The target is a VRR-NUC domain-containing protein from Candidatus Magasanikbacteria, possibly just one domain of it.

Target sequence: MRPKSLKEKQIRQQVISYIKMKGYFWWYNLQGLGCFLGLPDIFLLCKGQLLGIEFKTEKGMQSDMQKNFEQLFGEHGGLYYVVRKLEDFLEIEKIFNYKIWRKSSISKSTS

Starting nanobody (VHH), numbered sequentially along the chain: QVQLVESGGGLVQPGRSLRLSCAASGYTLRYKHIAWYRQAPGKQRELVASISNSGSTYYADSVKGRFTISRDNGKNTVYLQMNSLKPEDTAVYYCNVFGRNYWGQGTQVTVSS

Co-folded model of the target and the binder:
């Protein structure tokens, strides 16, 4: 529990504005009865890959429910990121759009 | 609590190879996006390579074709194989998880003739 800080809200708004400007397919997660506890703030789906993005300040920490979701999400192939500033998302975007950003189907060195 | 320990650095001649290791305790690296970073004196820390939970990889242009990142989930360890080392690869190397502040001490790599 805890209200999000003004700084965290500002970071979220900045990054989401960038996401909207780039035209990525994304949506905001609403917490309600029956939803999975610990969902990230948004999901972004691109090139068949589902990204969960949780916004935090530099000192912000994930809740236990968020850590649990991150683990289960990753186990099932989802990509989960904690984003603390616009530059964090830009780094993710660079990697995600990189032409060799793909699961290597022929390399055993990645296992 | 959470510790990432880098090892495998050293002093080597240009053209030689090193393999760095990133071992985690108190944290499971399986299913996480792990990256290697480096920081040369007077410079900012830069991303060198990363590996996603699904095995997808990224390499900075300066190391592409020479460095290989891999993960051994059984040992909870991520590796960086560095071949054809050059003087400009000299730096302290760190591993970390994207969006986390689990920075360790790093491991020094020095490439000098």
């Amino acid at each position: 529990m805890r209200p999000k800080s003004l700084k965290e809200k500002q970071i979220r708004q900045q990054v989401i504005s960038y996401i909207k400007m780039k035209g990525y397919f994304w949506w905001y997660n609403l917490q309600g009865l029956g939803c999975f506890l610990g969902l990230p703030d948004i999901f972004l789906l691109c090139k068949g890959q589902l990204l969960g993005i949780e916004f935090k300040t530099e000192k912000g920490m994930q809740s236990d429910m968020q850590k649990n979701f991150e683990q289960l999400f990753g186990e099932h192939g989802g990509l989960y990121y904690v984003v603390r500033k616009l530059e964090d998302f830009l780094e993710i975007e660079k990697i995600f759009n990189y032409k060799i950003w793909r699961k290597s189907s022929i390399s055993k060195s990645t296992s | 609590q959470v510790q990432l320990v880098e090892s495998g650095g050293g002093l080597v001649q240009p053209g030689r190879s090193l393999r760095l290791s990133c071992a985690a305790s108190g944290y499971t690296l399986r299913y996480k996006h792990i990256a290697w970073y480096r920081q040369a004196p007077g410079k900012q820390r830069e991303l060198v390579a990363s590996i996603s939970n699904s095995g997808s990889t990224y390499y900075a242009d300066s190391v592409k074709g020479r460095f290989t990142i891999s993960r051994d989930n059984g040992k909870n360890t991520v590796y960086l194989q560095m071949n054809s080392l050059k003087p400009e690869d000299t730096a302290v190397y760190y591993c970390n998880v994207f969006g986390r502040n689990y920075w360790g001490q790093g491991t020094q790599v020095t490439v000098s003739s």

All structures and binding outcomes here are computed predictions, not experimental measurements.

Is S54L+S56T predicted to compromise recognition of the target? No, recognition improves. Both changes lie in CDR2. Binder S54 only grazes target K103, whereas leucine rests against target G77 and L79. Binder S56 meets target W101, R102 and the K103 backbone, while threonine settles on target F96 instead. The pose shifts, and binder F98 also reaches target I92. The added nonpolar bulk probably suits this hydrophobic patch, though neither change can be credited alone. This mutant becomes the template, the best design so far, on which further changes are made.

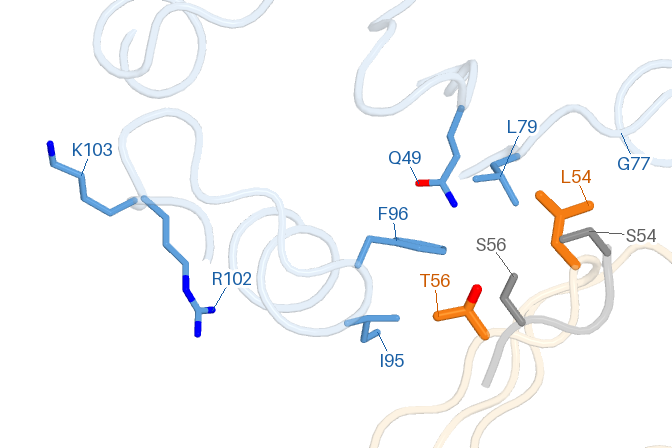
S54L+S56T near target G77, L79, F96 and K103, with old side chains gray, new ones orange and target residues blue. Only one of the repeated predictions is pictured each time, with dashes for its possible hydrogen bonds; some don't hold up in repeat predictions, and the text doesn't count them.

What is the predicted binding consequence of N53T? Decline. Binder N53, in CDR2, hydrogen-bonds to the backbone of target G78, in a loop. With threonine, the complex has no reliable placement. Threonine is polar too, but it is shorter and branched, and probably cannot reach the backbone as the amide does. The template keeps N53.

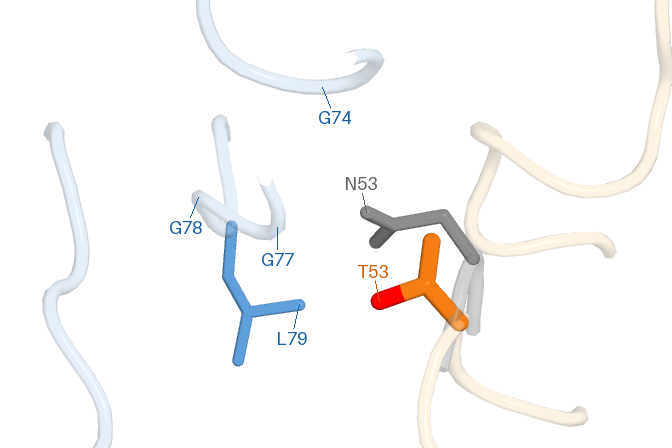
N53T beside target G74, G77, G78 and L79.

Which way does predicted affinity move with K32Y? Sharply upward. In CDR1, binder K32 lies against target E70; tyrosine keeps that contact and extends it to Q71 on the same helix. A broad, rigid ring plausibly covers the helix better than a flexible lysine, even at the cost of a positive charge near a glutamate. Y32 joins the template.

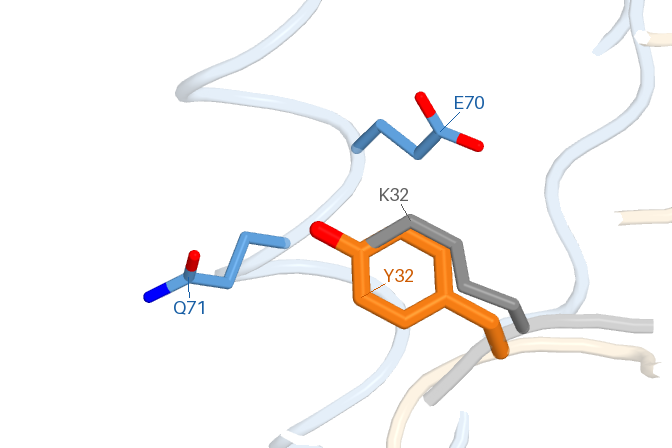
K32Y with target E70 and Q71.

Should Y31W+H33F+F98M be expected to bind worse than the template? Yes, far worse. In CDR1, binder Y31 covers target Q71, G74 and E75, and binder H33 hydrogen-bonds to target Y81 while touching I95 and F96. In CDR3, binder F98 sits among target Y81, E91, I92 and I95. The mutant has no dependable pose. Phenylalanine cannot make the histidine's hydrogen bond, tryptophan needs more room and methionine lacks a ring, so any of these could be responsible. None is kept.

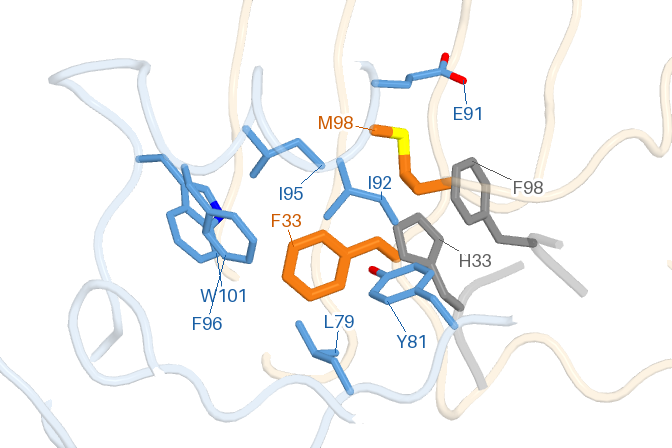
The H33F and F98M changes among target Y81, E91, I92, I95 and F96.

If the template acquired S52N+Y58F, which way would modelled binding move? Downward, most likely. At CDR2 position 52, serine touches target F96, but asparagine meets target L79 instead. Binder F58, also in CDR2, preserves the tyrosine's contacts with target K94 and I95. Binder R100 gains a hydrogen bond to target Q62, yet binder H33 and T56 both lose F96. Uncovering that hydrophobic residue may be the cost, although the missing tyrosine hydroxyl could also matter. The template stands.

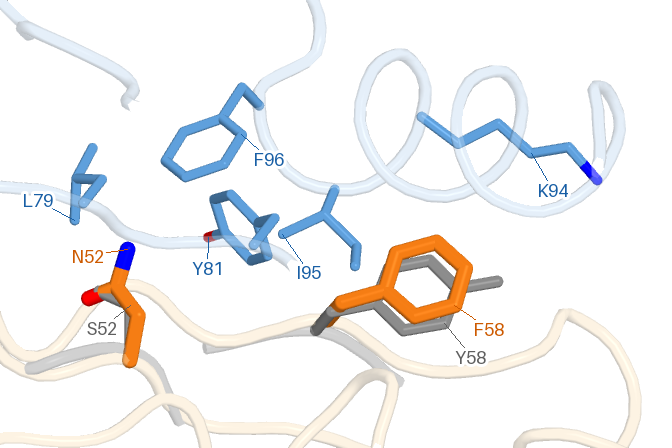
S52N+Y58F near target L79, K94, I95 and F96.

Is F98L+Y102W predicted to help or harm binding? It harms binding greatly. Both positions are in CDR3, where binder F98 fits against target Y81, E91, I92 and I95, and binder Y102 has no lasting contact. No convincing complex emerges for the mutant. Leucine may fill the site less fully than a ring, but tryptophan could also disturb the loop from outside the interface. Both changes are dropped.

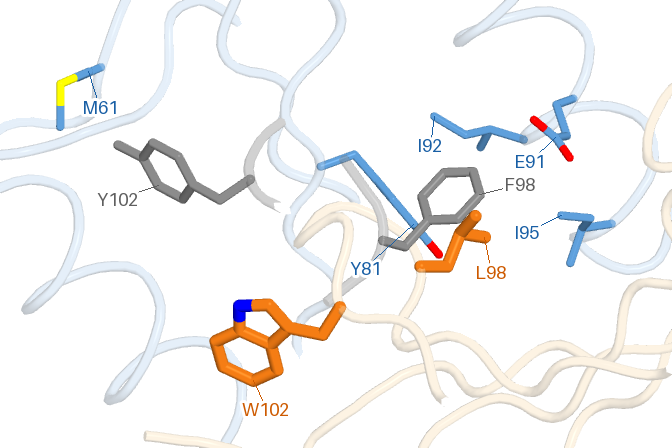
F98L+Y102W with target M61, Y81, E91, I92 and I95.

Does H33V+N101R compromise modelled recognition? Yes, severely. Valine in CDR1 cannot reproduce binder H33's hydrogen bond to target Y81, and offers less surface to target I95 and F96. In CDR3, binder N101 bonds to the backbone of target E58 and leans on R84, so arginine would bring a positive charge next to another. Either could explain why the mutant finds no settled pose. The template is unchanged.

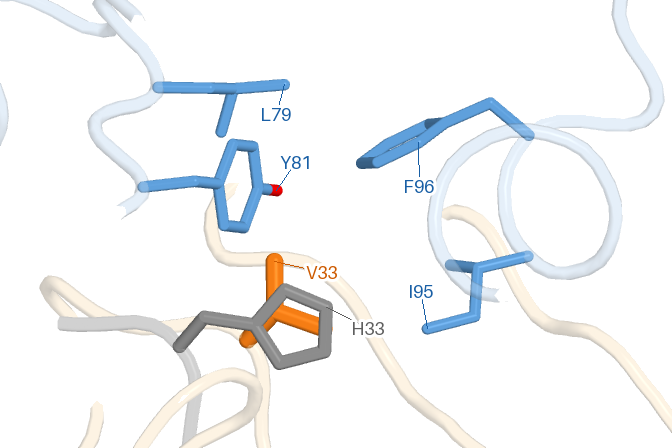
The H33V change near target L79, Y81, I95 and F96.

What verdict describes the expected effect of S52T+G99L+N101G on binding? Improvement. Binder T52, in CDR2, keeps the serine's contact with target F96 and adds L79. In CDR3, binder G99 offers a backbone hydrogen bond to target R84; leucine trades it for packing against target Y81, D88 and I92. Glycine at binder position 101 gives up target E58 and R84, and binder H33 and T56 lose F96. The new nonpolar packing, where the target's strand meets a helix, seems to outweigh these losses. All three changes enter the template, with their separate effects unknown.

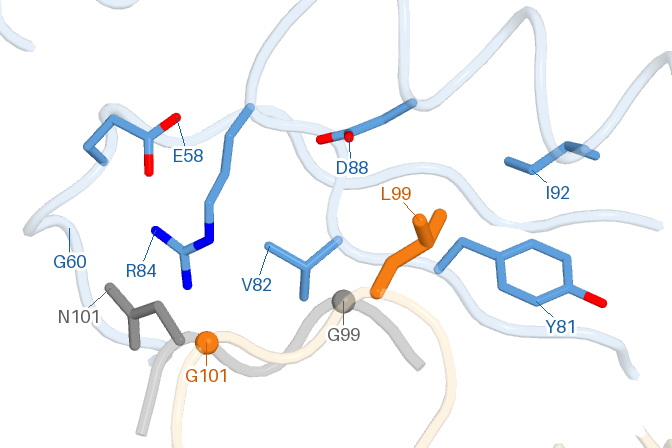
The G99L and N101G changes with target E58, Y81, R84, D88 and I92.

Where does computed affinity go with Y58K+F98W? Steeply downward. Binder Y58 in CDR2 rests on target K94 and I95, and binder F98 in CDR3 on target Y81, E91 and I95. The mutant cannot be placed with any certainty. Lysine may be repelled by target K94, and tryptophan may be too large for the phenylalanine's space. Neither is carried forward.

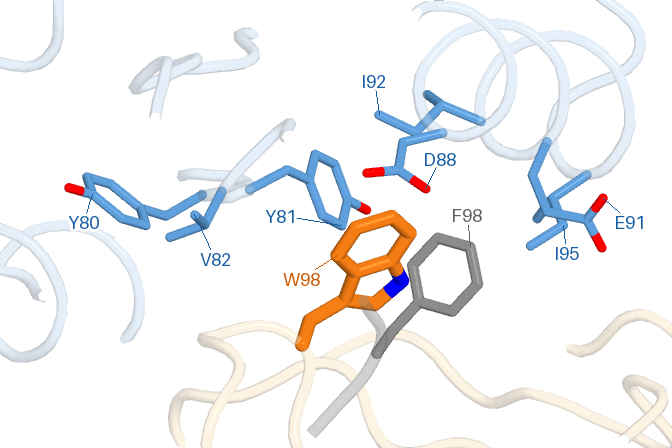
F98W, with the mutant laid onto the template's pose, near target Y81, E91, I92 and I95.

Would the Y58I mutant be expected to bind worse than the template? Yes, worse. Isoleucine at this CDR2 position retains target I95 but loses K94, and binder T52 slips off target F96. The tyrosine ring can lie along the lysine's hydrocarbon stem, which a shorter, branched side chain apparently fails to reach. Y58 stays.

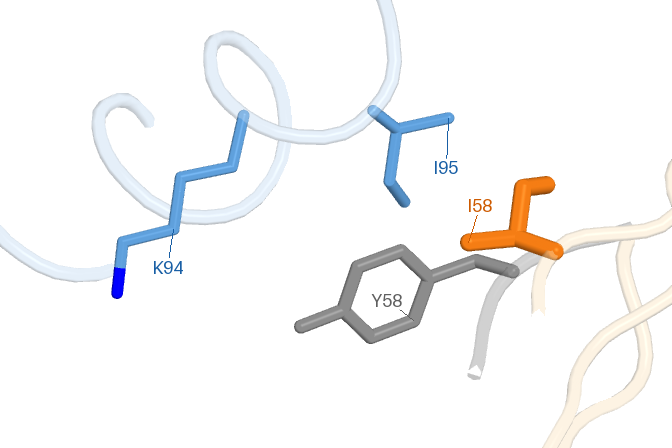
Y58I against target K94 and I95.

Suppose the template takes on H33Y+F98L: which way does predicted binding move? A long way down. Binder H33 in CDR1 and F98 in CDR3 both touch target Y81 and I95, with the histidine hydrogen-bonding to Y81, so this pair alters one patch from two sides. No trustworthy pose results. Tyrosine can form hydrogen bonds, but its longer reach may misplace the polar group, while leucine removes an aromatic face. The template keeps both original residues.

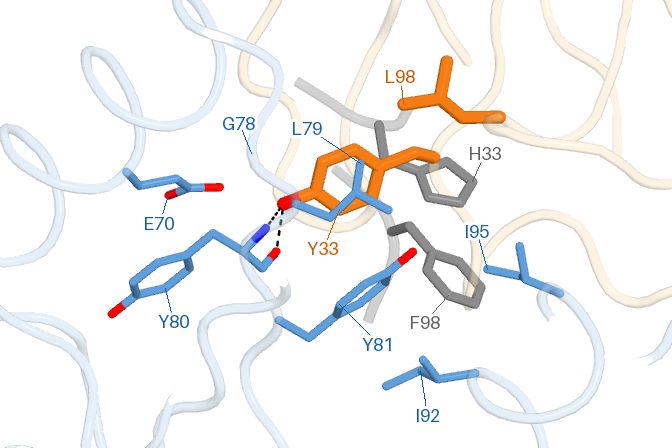
H33Y+F98L around target L79, Y81, I92 and I95.

Put plainly, is N53G+R100F expected to help or harm binding? It harms it badly. Binder N53 in CDR2 hydrogen-bonds to the backbone of target G74 and G78, whereas glycine merely brushes target L79. Binder R100 in CDR3 forms a salt bridge with target E70, hydrogen-bonds to Q62 and touches V82; phenylalanine holds no steady contact. The pose shifts and binder T52 loses target F96, suggesting that one or both polar anchors help position the nanobody. The mutant is set aside.

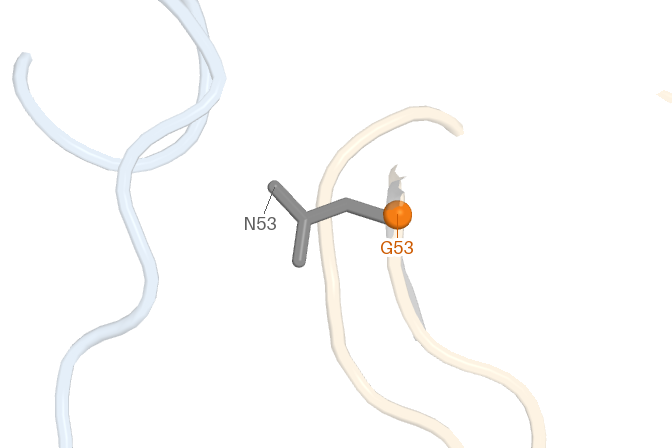
The N53G change, with the old binder laid onto the new pose and no target residue close enough to be drawn.

Is S50K predicted to compromise recognition? Yes, drastically. Binder S50, in CDR2, only just reaches target I95, yet lysine here leaves the complex without a credible pose. A long, charged side chain probably has neither room nor a partner against this hydrophobic surface. A residue can contribute little contact and still need to be small. The template retains S50.

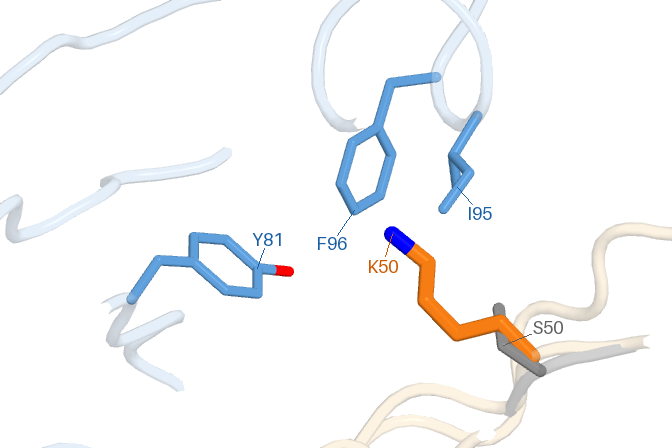
S50K, with the mutant laid onto the template's pose, near target Y81, I95 and F96.

What does Y58L do to modelled binding? Decline. Leucine in CDR2 touches target K94 and I95, just as tyrosine does. Elsewhere, binder F98 gains target I92, but binder T52 loses target F96 and binder L99 loses target Y81. Reaching the same partners is evidently not enough; the tyrosine's shape may also keep neighboring binder residues seated. Y58 remains in the template.

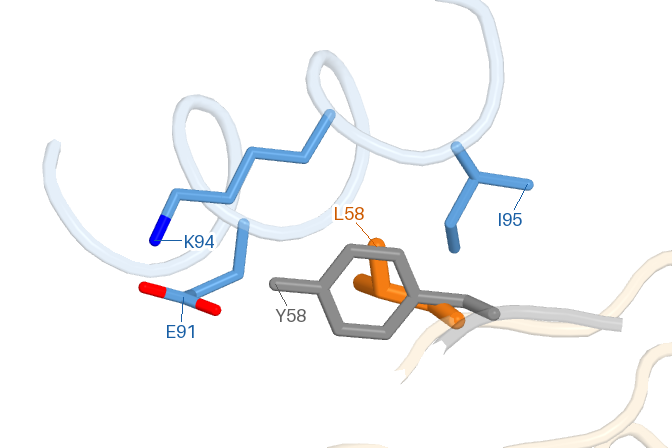
Y58L beside target E91, K94 and I95.

In which direction does R30S+G101N move predicted affinity? Upward. Neither arginine nor serine at CDR1 position 30 makes a steady contact. In CDR3, restoring asparagine at binder position 101 brings hydrogen bonds to target E58, including its backbone, and packing against target R84, all absent with glycine. Binder Y31 loses target G74. The recovered polar contacts are the likelier explanation, though an indirect effect of R30S cannot be excluded. Both changes pass into the template.

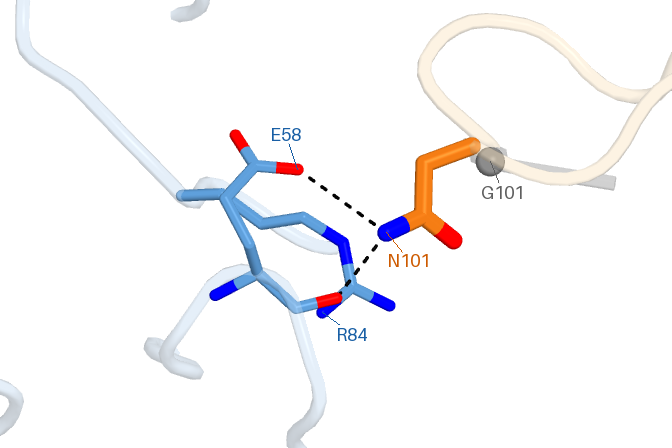
The G101N change with target E58 and R84.

Should we expect N53F+R100F to bind worse than the template? Yes, much worse. Phenylalanine can replace neither the hydrogen bonds from binder N53 in CDR2 to the target G74 and G78 backbone, nor the links from binder R100 in CDR3 to target Q62 and E70. The mutant has no well-defined pose. Hydrophobic bulk seems a poor substitute where the target offers polar partners, though the two changes cannot be weighed separately. Neither is adopted.

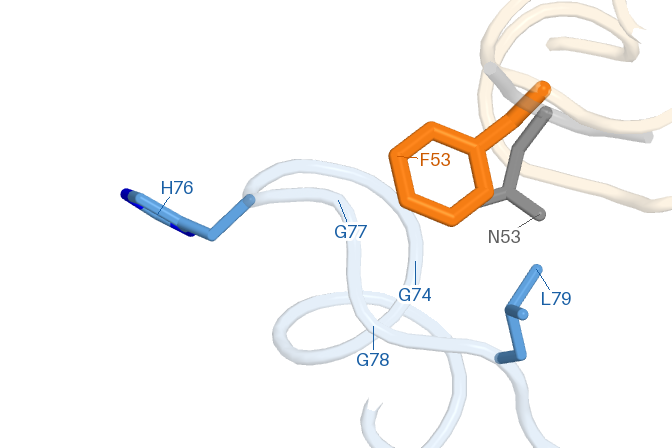
The N53F change, with the mutant laid onto the template's pose, near target G74, G77, G78 and L79.

Were the template to gain Y32P+Y58M+F98L, where would computed binding go? Downward, most likely. Proline in CDR1 loses the tyrosine's contact with target E70, although binder Y27 and Y31 now reach that residue and Y31 regains target G74. Binder M58 in CDR2 keeps target I95 and swaps K94 for F96. Binder L98 in CDR3 holds target Y81 and I95 but loses E91.

The cost appears to spread: binder H33 loses target I95, framework residue L47 loses target E91, and binder N101 loses its bond to the target E58 backbone. Still, a pose survives, so F98L does not invariably abolish one. The template stays as it is.

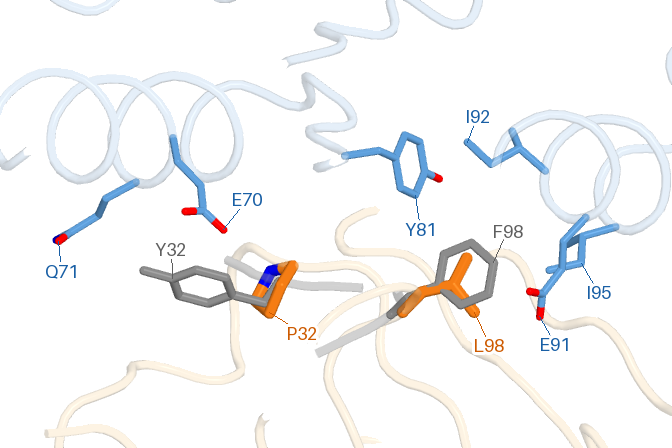
The Y32P and F98L changes with target E70, Q71, Y81, E91 and I95.

Does Y58A+R100I help or harm binding in the prediction? It does serious harm. Alanine in CDR2 removes the ring that covers target K94 and I95. Isoleucine in CDR3 can neither pair with target E70 nor hydrogen-bond to Q62 as arginine does. No reliable pose remains, plausibly because packing and a polar anchor disappear together. Both changes are discarded.

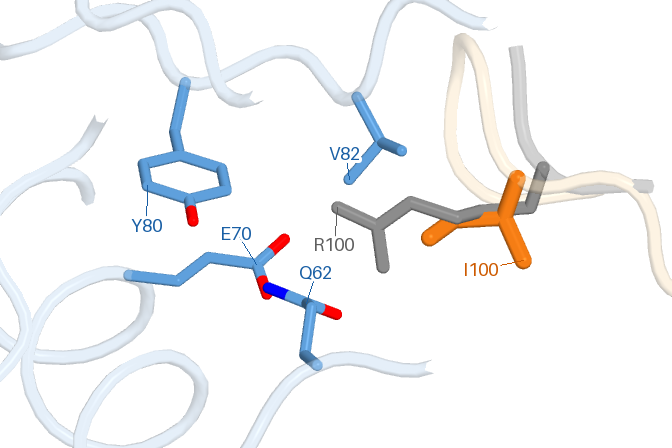
The R100I change, with the mutant laid onto the template's pose, near target Q62, E70 and V82.

The best design overall carries R30S+K32Y+S52T+S54L+S56T+G99L, with N101 back as it began. It has a confidently modelled interface and is predicted to bind far better than the starting nanobody.

Final sequence: QVQLVESGGGLVQPGRSLRLSCAASGYTLSYYHIAWYRQAPGKQRELVASITNLGTTYYADSVKGRFTISRDNGKNTVYLQMNSLKPEDTAVYYCNVFLRNYWGQGTQVTVSS

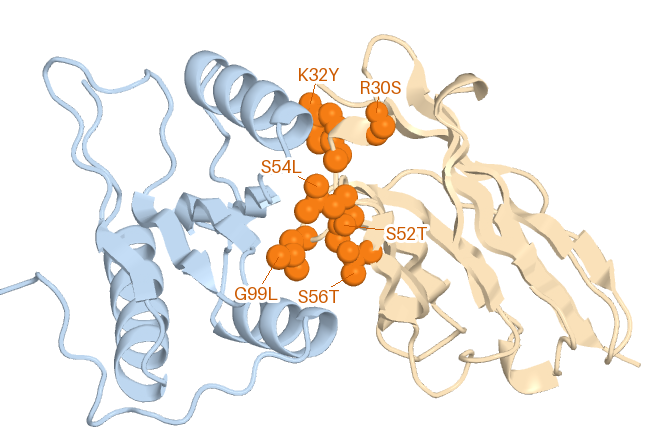
The whole final complex, with the target pale blue, the binder pale orange and side chains that differ from the start as orange spheres.

For this target, the predictions favor close, largely nonpolar coverage of its L79, Y81, I92, I95 and F96. On the binder, that means phenylalanine at 98, leucine at 99, threonine at 52 and leucine at 47, with leucine at 54 resting on target G77. They also favor binder tyrosines at 31 and 32 along the target's E70–E75 helix, and at 58 across target K94 and I95.

Around this packing, the predictions favor specific polar partners: binder H33 for target Y81, binder N53 for the target G74 and G78 backbone, binder R100 for target E70 and Q62, and binder N101 for target E58.

They argue against lysine at binder position 50, threonine at 53 and isoleucine or leucine at 58. Every mutant replacing binder H33, F98 or R100 is also predicted to bind worse, but those changes always come with others, so the case for preserving each one is less direct.